# Side chains at the interface of a minibinder and a phage connector protein

The target was the phage gp6-like head-tail connector protein from Eubacteriales.

Target sequence: MTKAEKIRKIQGILELKDSRGDLYVDLLKTMGDLKTNYGDYMITEPIDCDEELERISGADYELCTALLTMLLREDHFSNGSFERRFADGQVLPVLVRMKDVLSAGV

Starting minibinder sequence: GLSIPQKGKRVEAFEAEADKLAAEGDQKKYEELLEDFKAFRADLVANPDPENPAWVALLKNARRLGYKMVESVLALREANQ

Predicted starting complex, target first:
């Protein structure tokens, strides 16, 4: 998938403003960017999502996809966590950064 | 409820059983264990004691185990499909 195609898909999700985690899993899978190795990118041990999310402003594309994967995995052991983080404004900024980094690299 | 040290023993028991079930390849029982763990974690956060270092350490350890169990169950699902 080209950078332009990824930007369009990310923008489509941003415009939906939907909190369902499965949309973000499907987005990452479709782009080939689901980071099953997200743990390798983290600087907190054990993982502290709030501290890791402070890294968005300086993040490259790979770190952004790892951060998004981290949040999606959290929801598997903490019911409703993804929707809560979406409501708190912690999800969509990751996608904005992903789009910005892809745009800057063209 | 359980005291903080007793909850710590519960986390150890969850991890031991999770390791056993992963070695056996028992996805169904692993998923049931994960549901029980999620209930345990929900109770832990519902009864916070953030000024107690033992409670903070327990919460961190439960977070660690949560991520470990999720990755293990996803690996089991893939192996069994």

All structures and binding effects described here were predicted by computation, not measured.

## The middle of helix 3

The first design combined two replacements in binder helix 3, Leu59His and Tyr67Phe, which likely made it a far tighter binder than the start. Binder Tyr67 had lain against target Tyr38, Ile47, Arg73, Glu74 and Phe77 and hydrogen-bonded to the backbone of target Met70. Phe67 gave up that bond and the Arg73 contact but added packing with target Cys49 and Met70. Elsewhere, binder Lys38 shifted its packing from target Asn79 to His76.

A ring without a hydroxyl plausibly suited this largely nonpolar pocket better. Position 59 made no lasting target contact before or after, but the replacements were never separated, so neither could take sole credit. Both entered the baseline, the best design so far, on which each new design was built and against which it was judged.

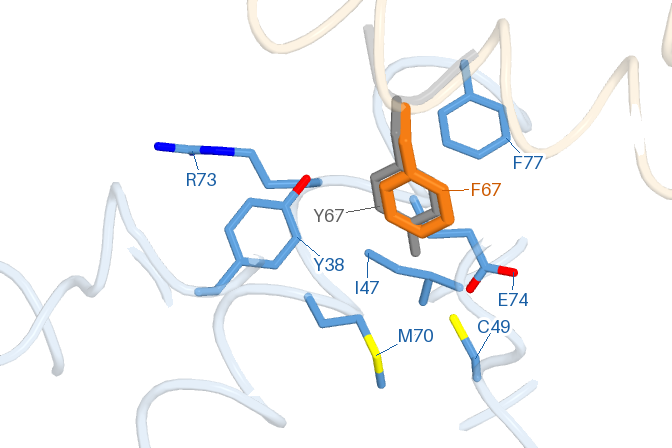
Tyr67Phe, with the old side chain in gray, the new one in orange, and target Tyr38, Ile47, Cys49, Met70, Arg73, Glu74 and Phe77 in blue. The close-ups each come from a single predicted structure, whose polar contacts are dashed; the discussion ignores those that don't recur across predictions.

Phe67Leu rendered the binder far less potent in its predicted binding. Phe67 had reached from target Tyr38 and Ile47 to Met70 and Phe77, whereas the leucine design could not be placed reliably on the target. Leucine is hydrophobic too, but smaller and not flat, which suggested that the pocket needed the size and shape of a ring.

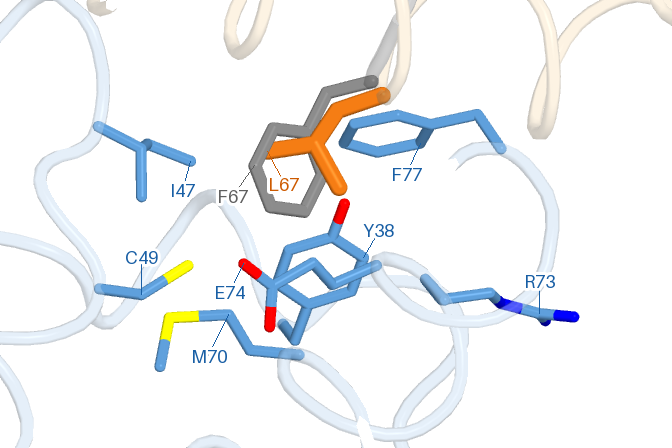
Phe67Leu among target Tyr38, Ile47, Cys49, Met70, Arg73, Glu74 and Phe77.

On the next prediction, Gly66Met would have made binding much weaker. Binder Gly66, adjacent in helix 3, had only grazed target Phe77, and with methionine no convincing complex emerged. Glycine has no side chain, so it may have left the clearance that the target's ring needed to approach the helix.

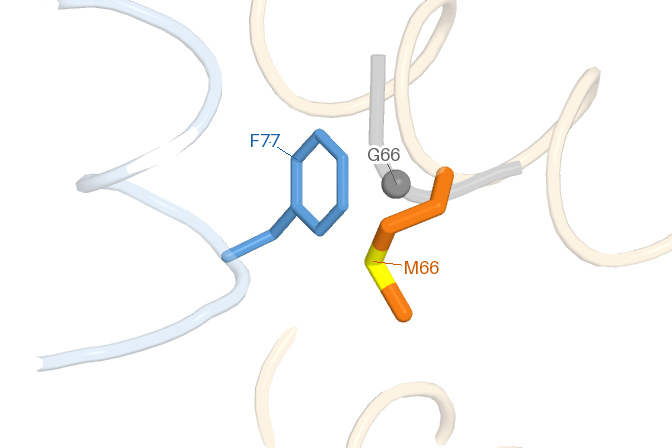
Gly66Met beside target Phe77.

Phe67Lys likely made the binder far looser than the baseline. The ring's contacts, including those with target Ile47, Cys49 and Met70, gave way to an uncertain binding arrangement. Although target Glu74 offered an opposite charge nearby, stripping water from a lysine in such nonpolar surroundings probably cost more than any pairing could repay.

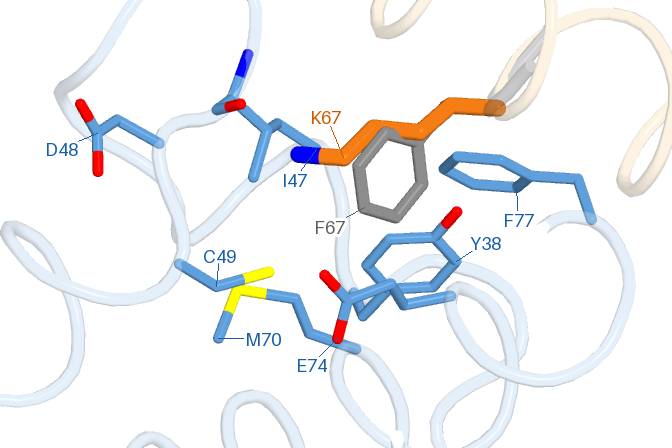
Phe67Lys overlaid on the baseline complex, with target Tyr38, Ile47, Asp48, Cys49, Met70, Glu74 and Phe77.

## Helices 2 and 3 around target Phe77

Lys38Phe, in binder helix 2, left the design far less potent at binding in the model. Lys38 had rested against target His76 and Phe77 and hydrogen-bonded to Asn79 in a target loop; the variant had no dependable placement. Lysine pairs a flexible hydrocarbon stem with a polar tip, and a rigid ring with no hydrogen-bond donor may have been unable to fill the same role.

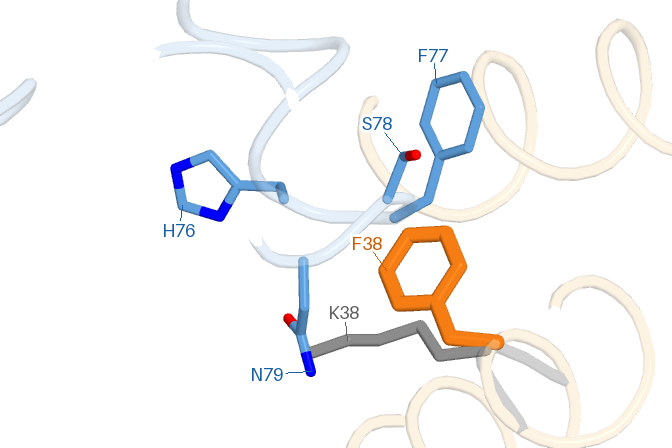
Lys38Phe overlaid on the baseline complex, near target His76, Phe77, Ser78 and Asn79.

Back in helix 3, Phe67Val was predicted to make binding much weaker. No well-defined complex remained to compare with the broad packing of Phe67. Valine is short and branches close to the backbone, so it probably could not reach across the pocket. As with leucine, hydrophobicity alone seemed insufficient.

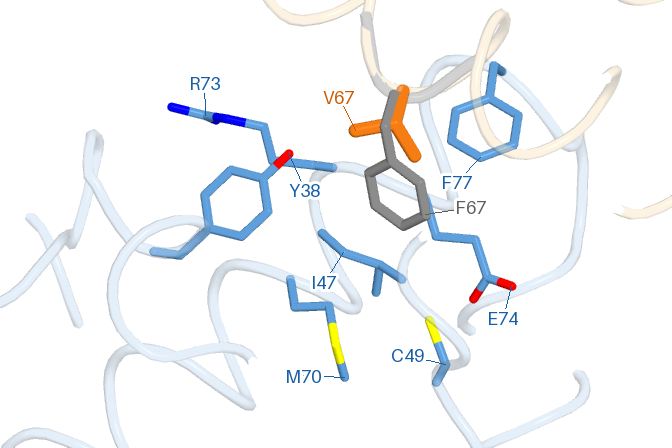
Phe67Val overlaid on the baseline complex, among target Tyr38, Ile47, Cys49, Met70, Arg73, Glu74 and Phe77.

Val70His, one turn further along helix 3, likely produced a far looser binder. Val70 had nestled against target Arg73, His76 and Phe77, but the histidine design found no clear position on the target. A larger, more polar side chain may have fitted poorly into a space that suited compact, nonpolar valine.

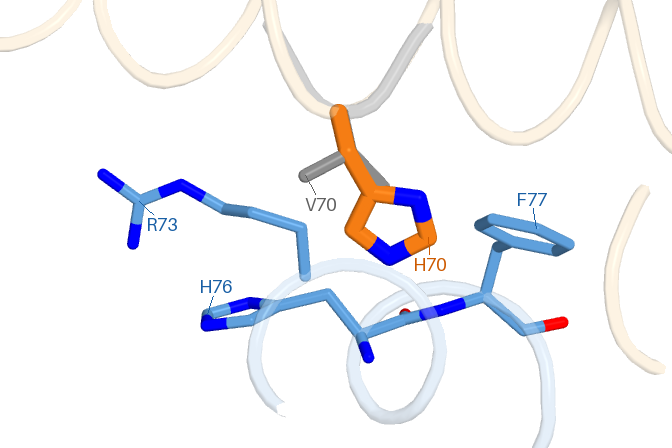
Val70His overlaid on the baseline complex, facing target Arg73, His76 and Phe77.

Together, Lys38Leu and Val70Thr rendered the binder far less potent at binding, as computed. Both original residues had touched target His76 and Phe77, and the new contacts could not be assigned with confidence. Leucine could not supply lysine's hydrogen bond to target Asn79, while threonine put a hydroxyl where valine had a methyl group. Either change, or both, could have caused the loss.

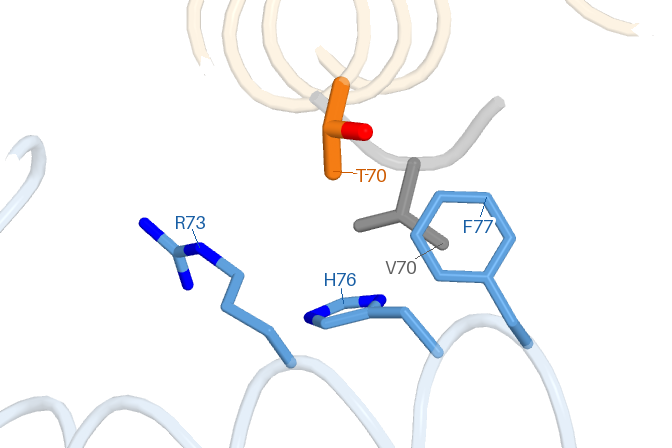
Val70Thr with target Arg73, His76 and Phe77.

By prediction, Leu34Tyr in helix 2 would have weakened binding greatly. Binder Leu34 had only brushed target His76 and Phe77, and the tyrosine design yielded no trustworthy bound structure. So light a contact did not explain so large a loss, though tyrosine's length or its hydroxyl may have been hard to accommodate.

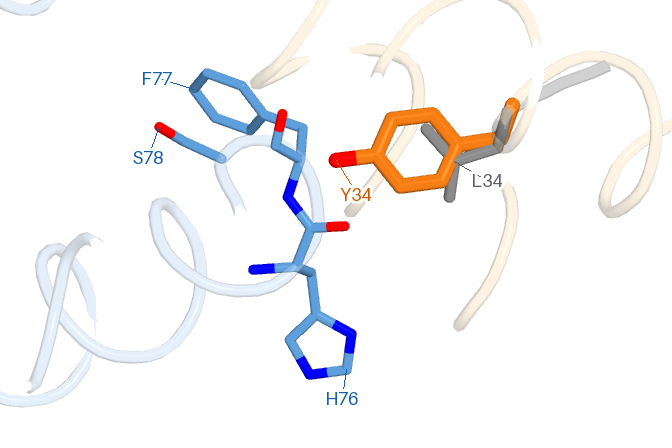
Leu34Tyr overlaid on the baseline complex, near target His76, Phe77 and Ser78.

## Along the face of helix 3

Leu74Phe, toward the C-terminal end of helix 3, likely made the binder far tighter than the baseline. Leu74 had touched only target Arg73; Phe74 kept that contact and also reached His76. An aromatic face can lie against both arginine's flat charged group and a histidine ring, which may explain why it suited this patch. Phe74 joined His59 and Phe67 in the baseline.

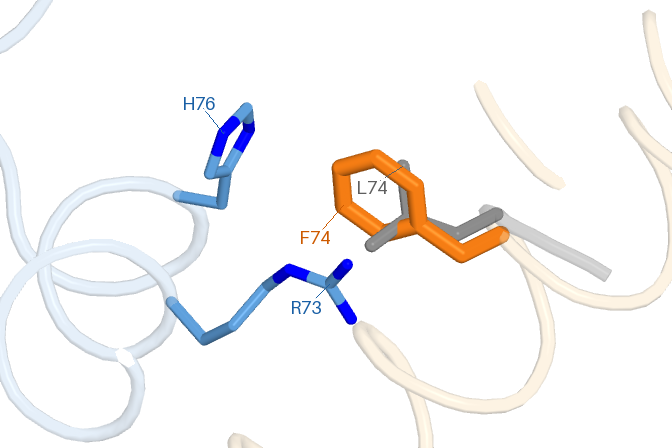
Leu74Phe beside target Arg73 and His76.

The pair Arg63Phe and Val70Asn, both in helix 3, left the binder far less potent in modelled binding. Arg63 had hydrogen-bonded to the backbone of target Ile47, whereas Phe63 leaned on target Cys49, Glu74 and Phe77. Asn70 bonded to the backbone of target Arg73 and still touched His76, but lost valine's packing with Arg73 and Phe77. Binder Lys60 also parted from target Pro46.

The new contacts apparently did not make up for those lost. The cost could not be assigned to one replacement, although every design with a more polar residue at position 70 had fared poorly.

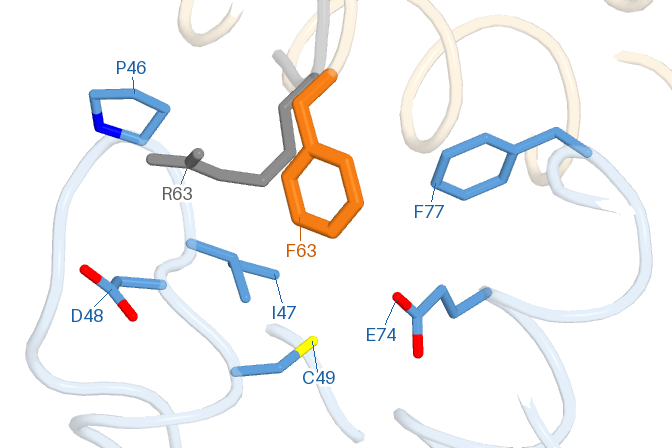
Arg63Phe with target Pro46, Ile47, Asp48, Cys49, Glu74 and Phe77.

Lys60Leu with Gly66Tyr was expected to make binding much weaker. In the baseline, Lys60 had lain against Pro46 in a target loop and Gly66 had just reached target Phe77; with both replaced, the binder's placement became uncertain. Crowding at position 66 would agree with the Gly66Met result, but a contribution from Leu60 could not be excluded.

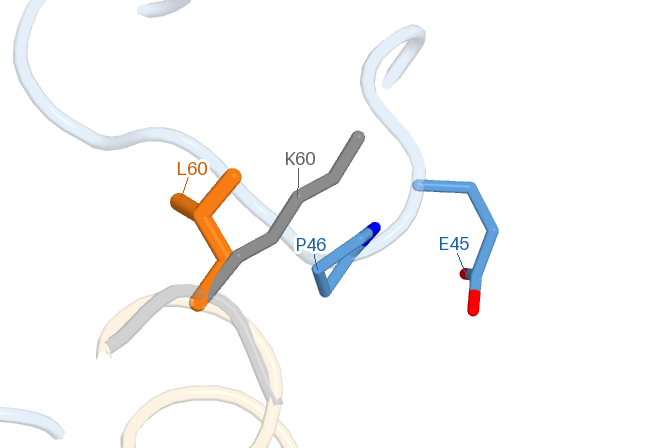
Lys60Leu overlaid on the baseline complex, near target Glu45 and Pro46.

Phe67Gly likely gave a far looser binder than the baseline. It removed the whole side chain that had sat among target Tyr38, Ile47, Met70 and Phe77, and no reliable complex was obtained. The pocket was presumably left empty, and a second glycine beside binder Gly66 may also have destabilized the helix.

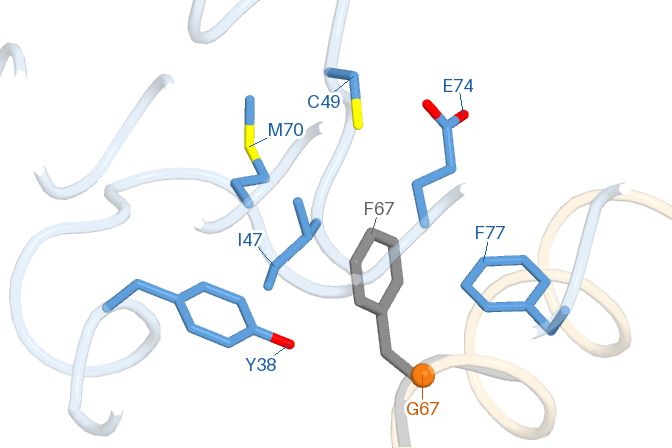
Phe67Gly overlaid on the baseline complex, among target Tyr38, Ile47, Cys49, Met70, Glu74 and Phe77.

## The rim of the interface and beyond

Arg41Tyr, in helix 2, rendered the binder more potent in predicted binding, a clear gain though smaller than the earlier ones. Arg41 had touched target Phe77 and hydrogen-bonded to Ser78, whereas Tyr41 packed against both. Binder Phe37 now met target Phe77 as well, while binder Lys38 lost its hydrogen bond to target Asn79. Binder Arg63 traded its bond to the target Ile47 backbone for a salt bridge with target Glu74, and also came near the like charge of target Arg85.

A more aromatic enclosure for target Phe77, perhaps helped by the salt bridge, seemed to outweigh the lost hydrogen bonds. This also suggested that the earlier losses involving Lys38 reflected more than its bond to Asn79. Tyr41 was carried into the baseline.

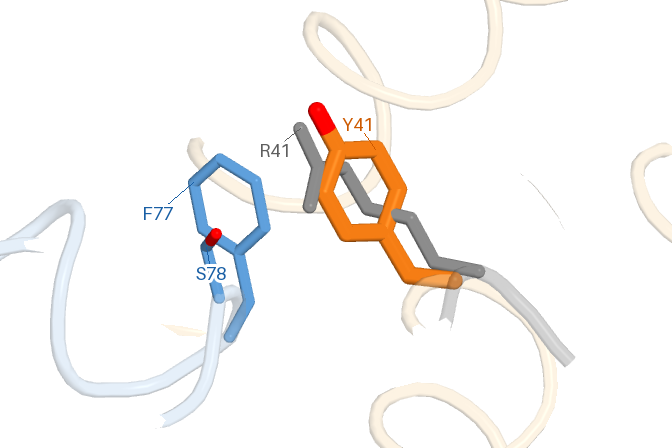
Arg41Tyr beside target Phe77 and Ser78.

Pro5Lys, according to the prediction, would have made binding about the same. Position 5 lay in binder helix 1, where neither proline nor lysine kept up any contact with the target, so the added charge probably had little to act on. The baseline retained Pro5.

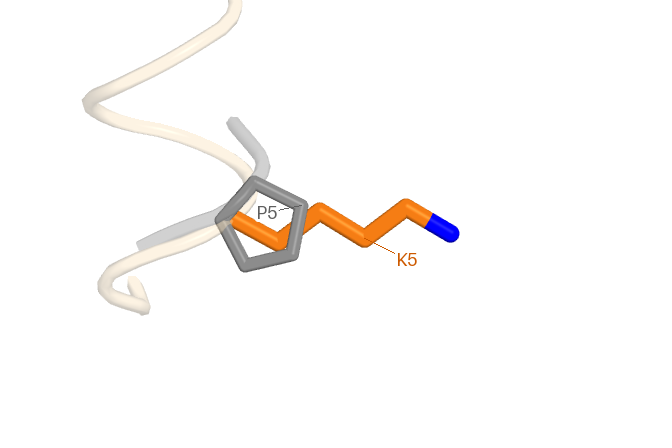
Pro5Lys, with no target residue close enough to be drawn.

Leu34Phe in helix 2 and Glu71Asp in helix 3 together likely made the binder neither appreciably tighter nor looser. Phe34 settled against target His76 and Phe77, which leucine had scarcely reached. The shorter Asp71 kept glutamate's hydrogen bond and packing with target Tyr38 and its salt bridge with target Arg73, but no longer packed against that arginine. Binder Arg63 gained packing with target Glu74, and binder Lys38 lost touch with target His76.

The replacements may each have been neutral or may have cancelled out, and neither was kept. Since a ring was tolerated at position 34 here, the earlier trouble with tyrosine perhaps lay in its hydroxyl, although the surrounding sequence had changed too.

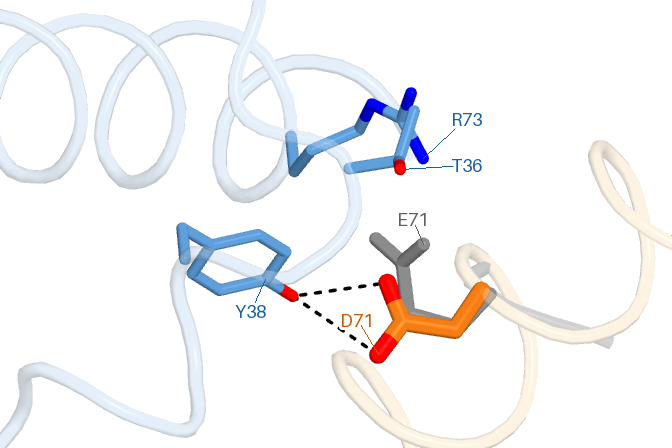
Glu71Asp with target Thr36, Tyr38 and Arg73.

## The interface as a whole

The best design overall carried Arg41Tyr, Leu59His, Tyr67Phe and Leu74Phe, and was predicted to bind far more strongly than the start, with a confidently modelled interface.

Final sequence: GLSIPQKGKRVEAFEAEADKLAAEGDQKKYEELLEDFKAFYADLVANPDPENPAWVALHKNARRLGFKMVESVFALREANQ

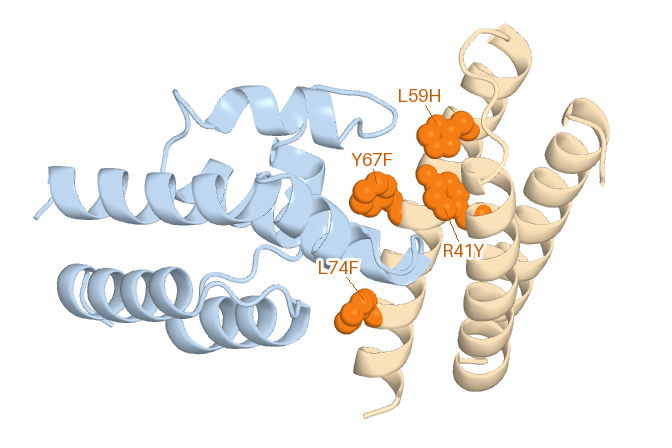
The whole final complex, with the target in pale blue, the binder in pale orange and the side chains that differ from the start as orange spheres.

The predictions favored a binder that filled the pocket lined by target Tyr38, Ile47, Met70 and Glu74 and surrounded target Phe77. On binder helix 3, this meant phenylalanine at 67, compact nonpolar valine at 70, glycine at 66, and an aromatic ring at 74 against target Arg73 and His76. On helix 2, they favored Tyr41 alongside Phe37 and the flexible Lys38, all touching target Phe77. Around this core, the best design kept an acidic side chain at binder position 71 for target Tyr38 and Arg73, binder Arg63 paired with target Glu74, and binder Lys60 and Arg64 against target Pro46.

The predictions disfavored smaller or charged residues at binder position 67, bulk at 66, phenylalanine at 38 and tyrosine at 34. Polar side chains at 70 also looked unfavorable, although only histidine was tried alone. Overall, they favored well-fitted aromatic packing around the target's Arg73 to Phe77 stretch, even at the price of hydrogen bonds, but only at positions that appeared to have room for a ring.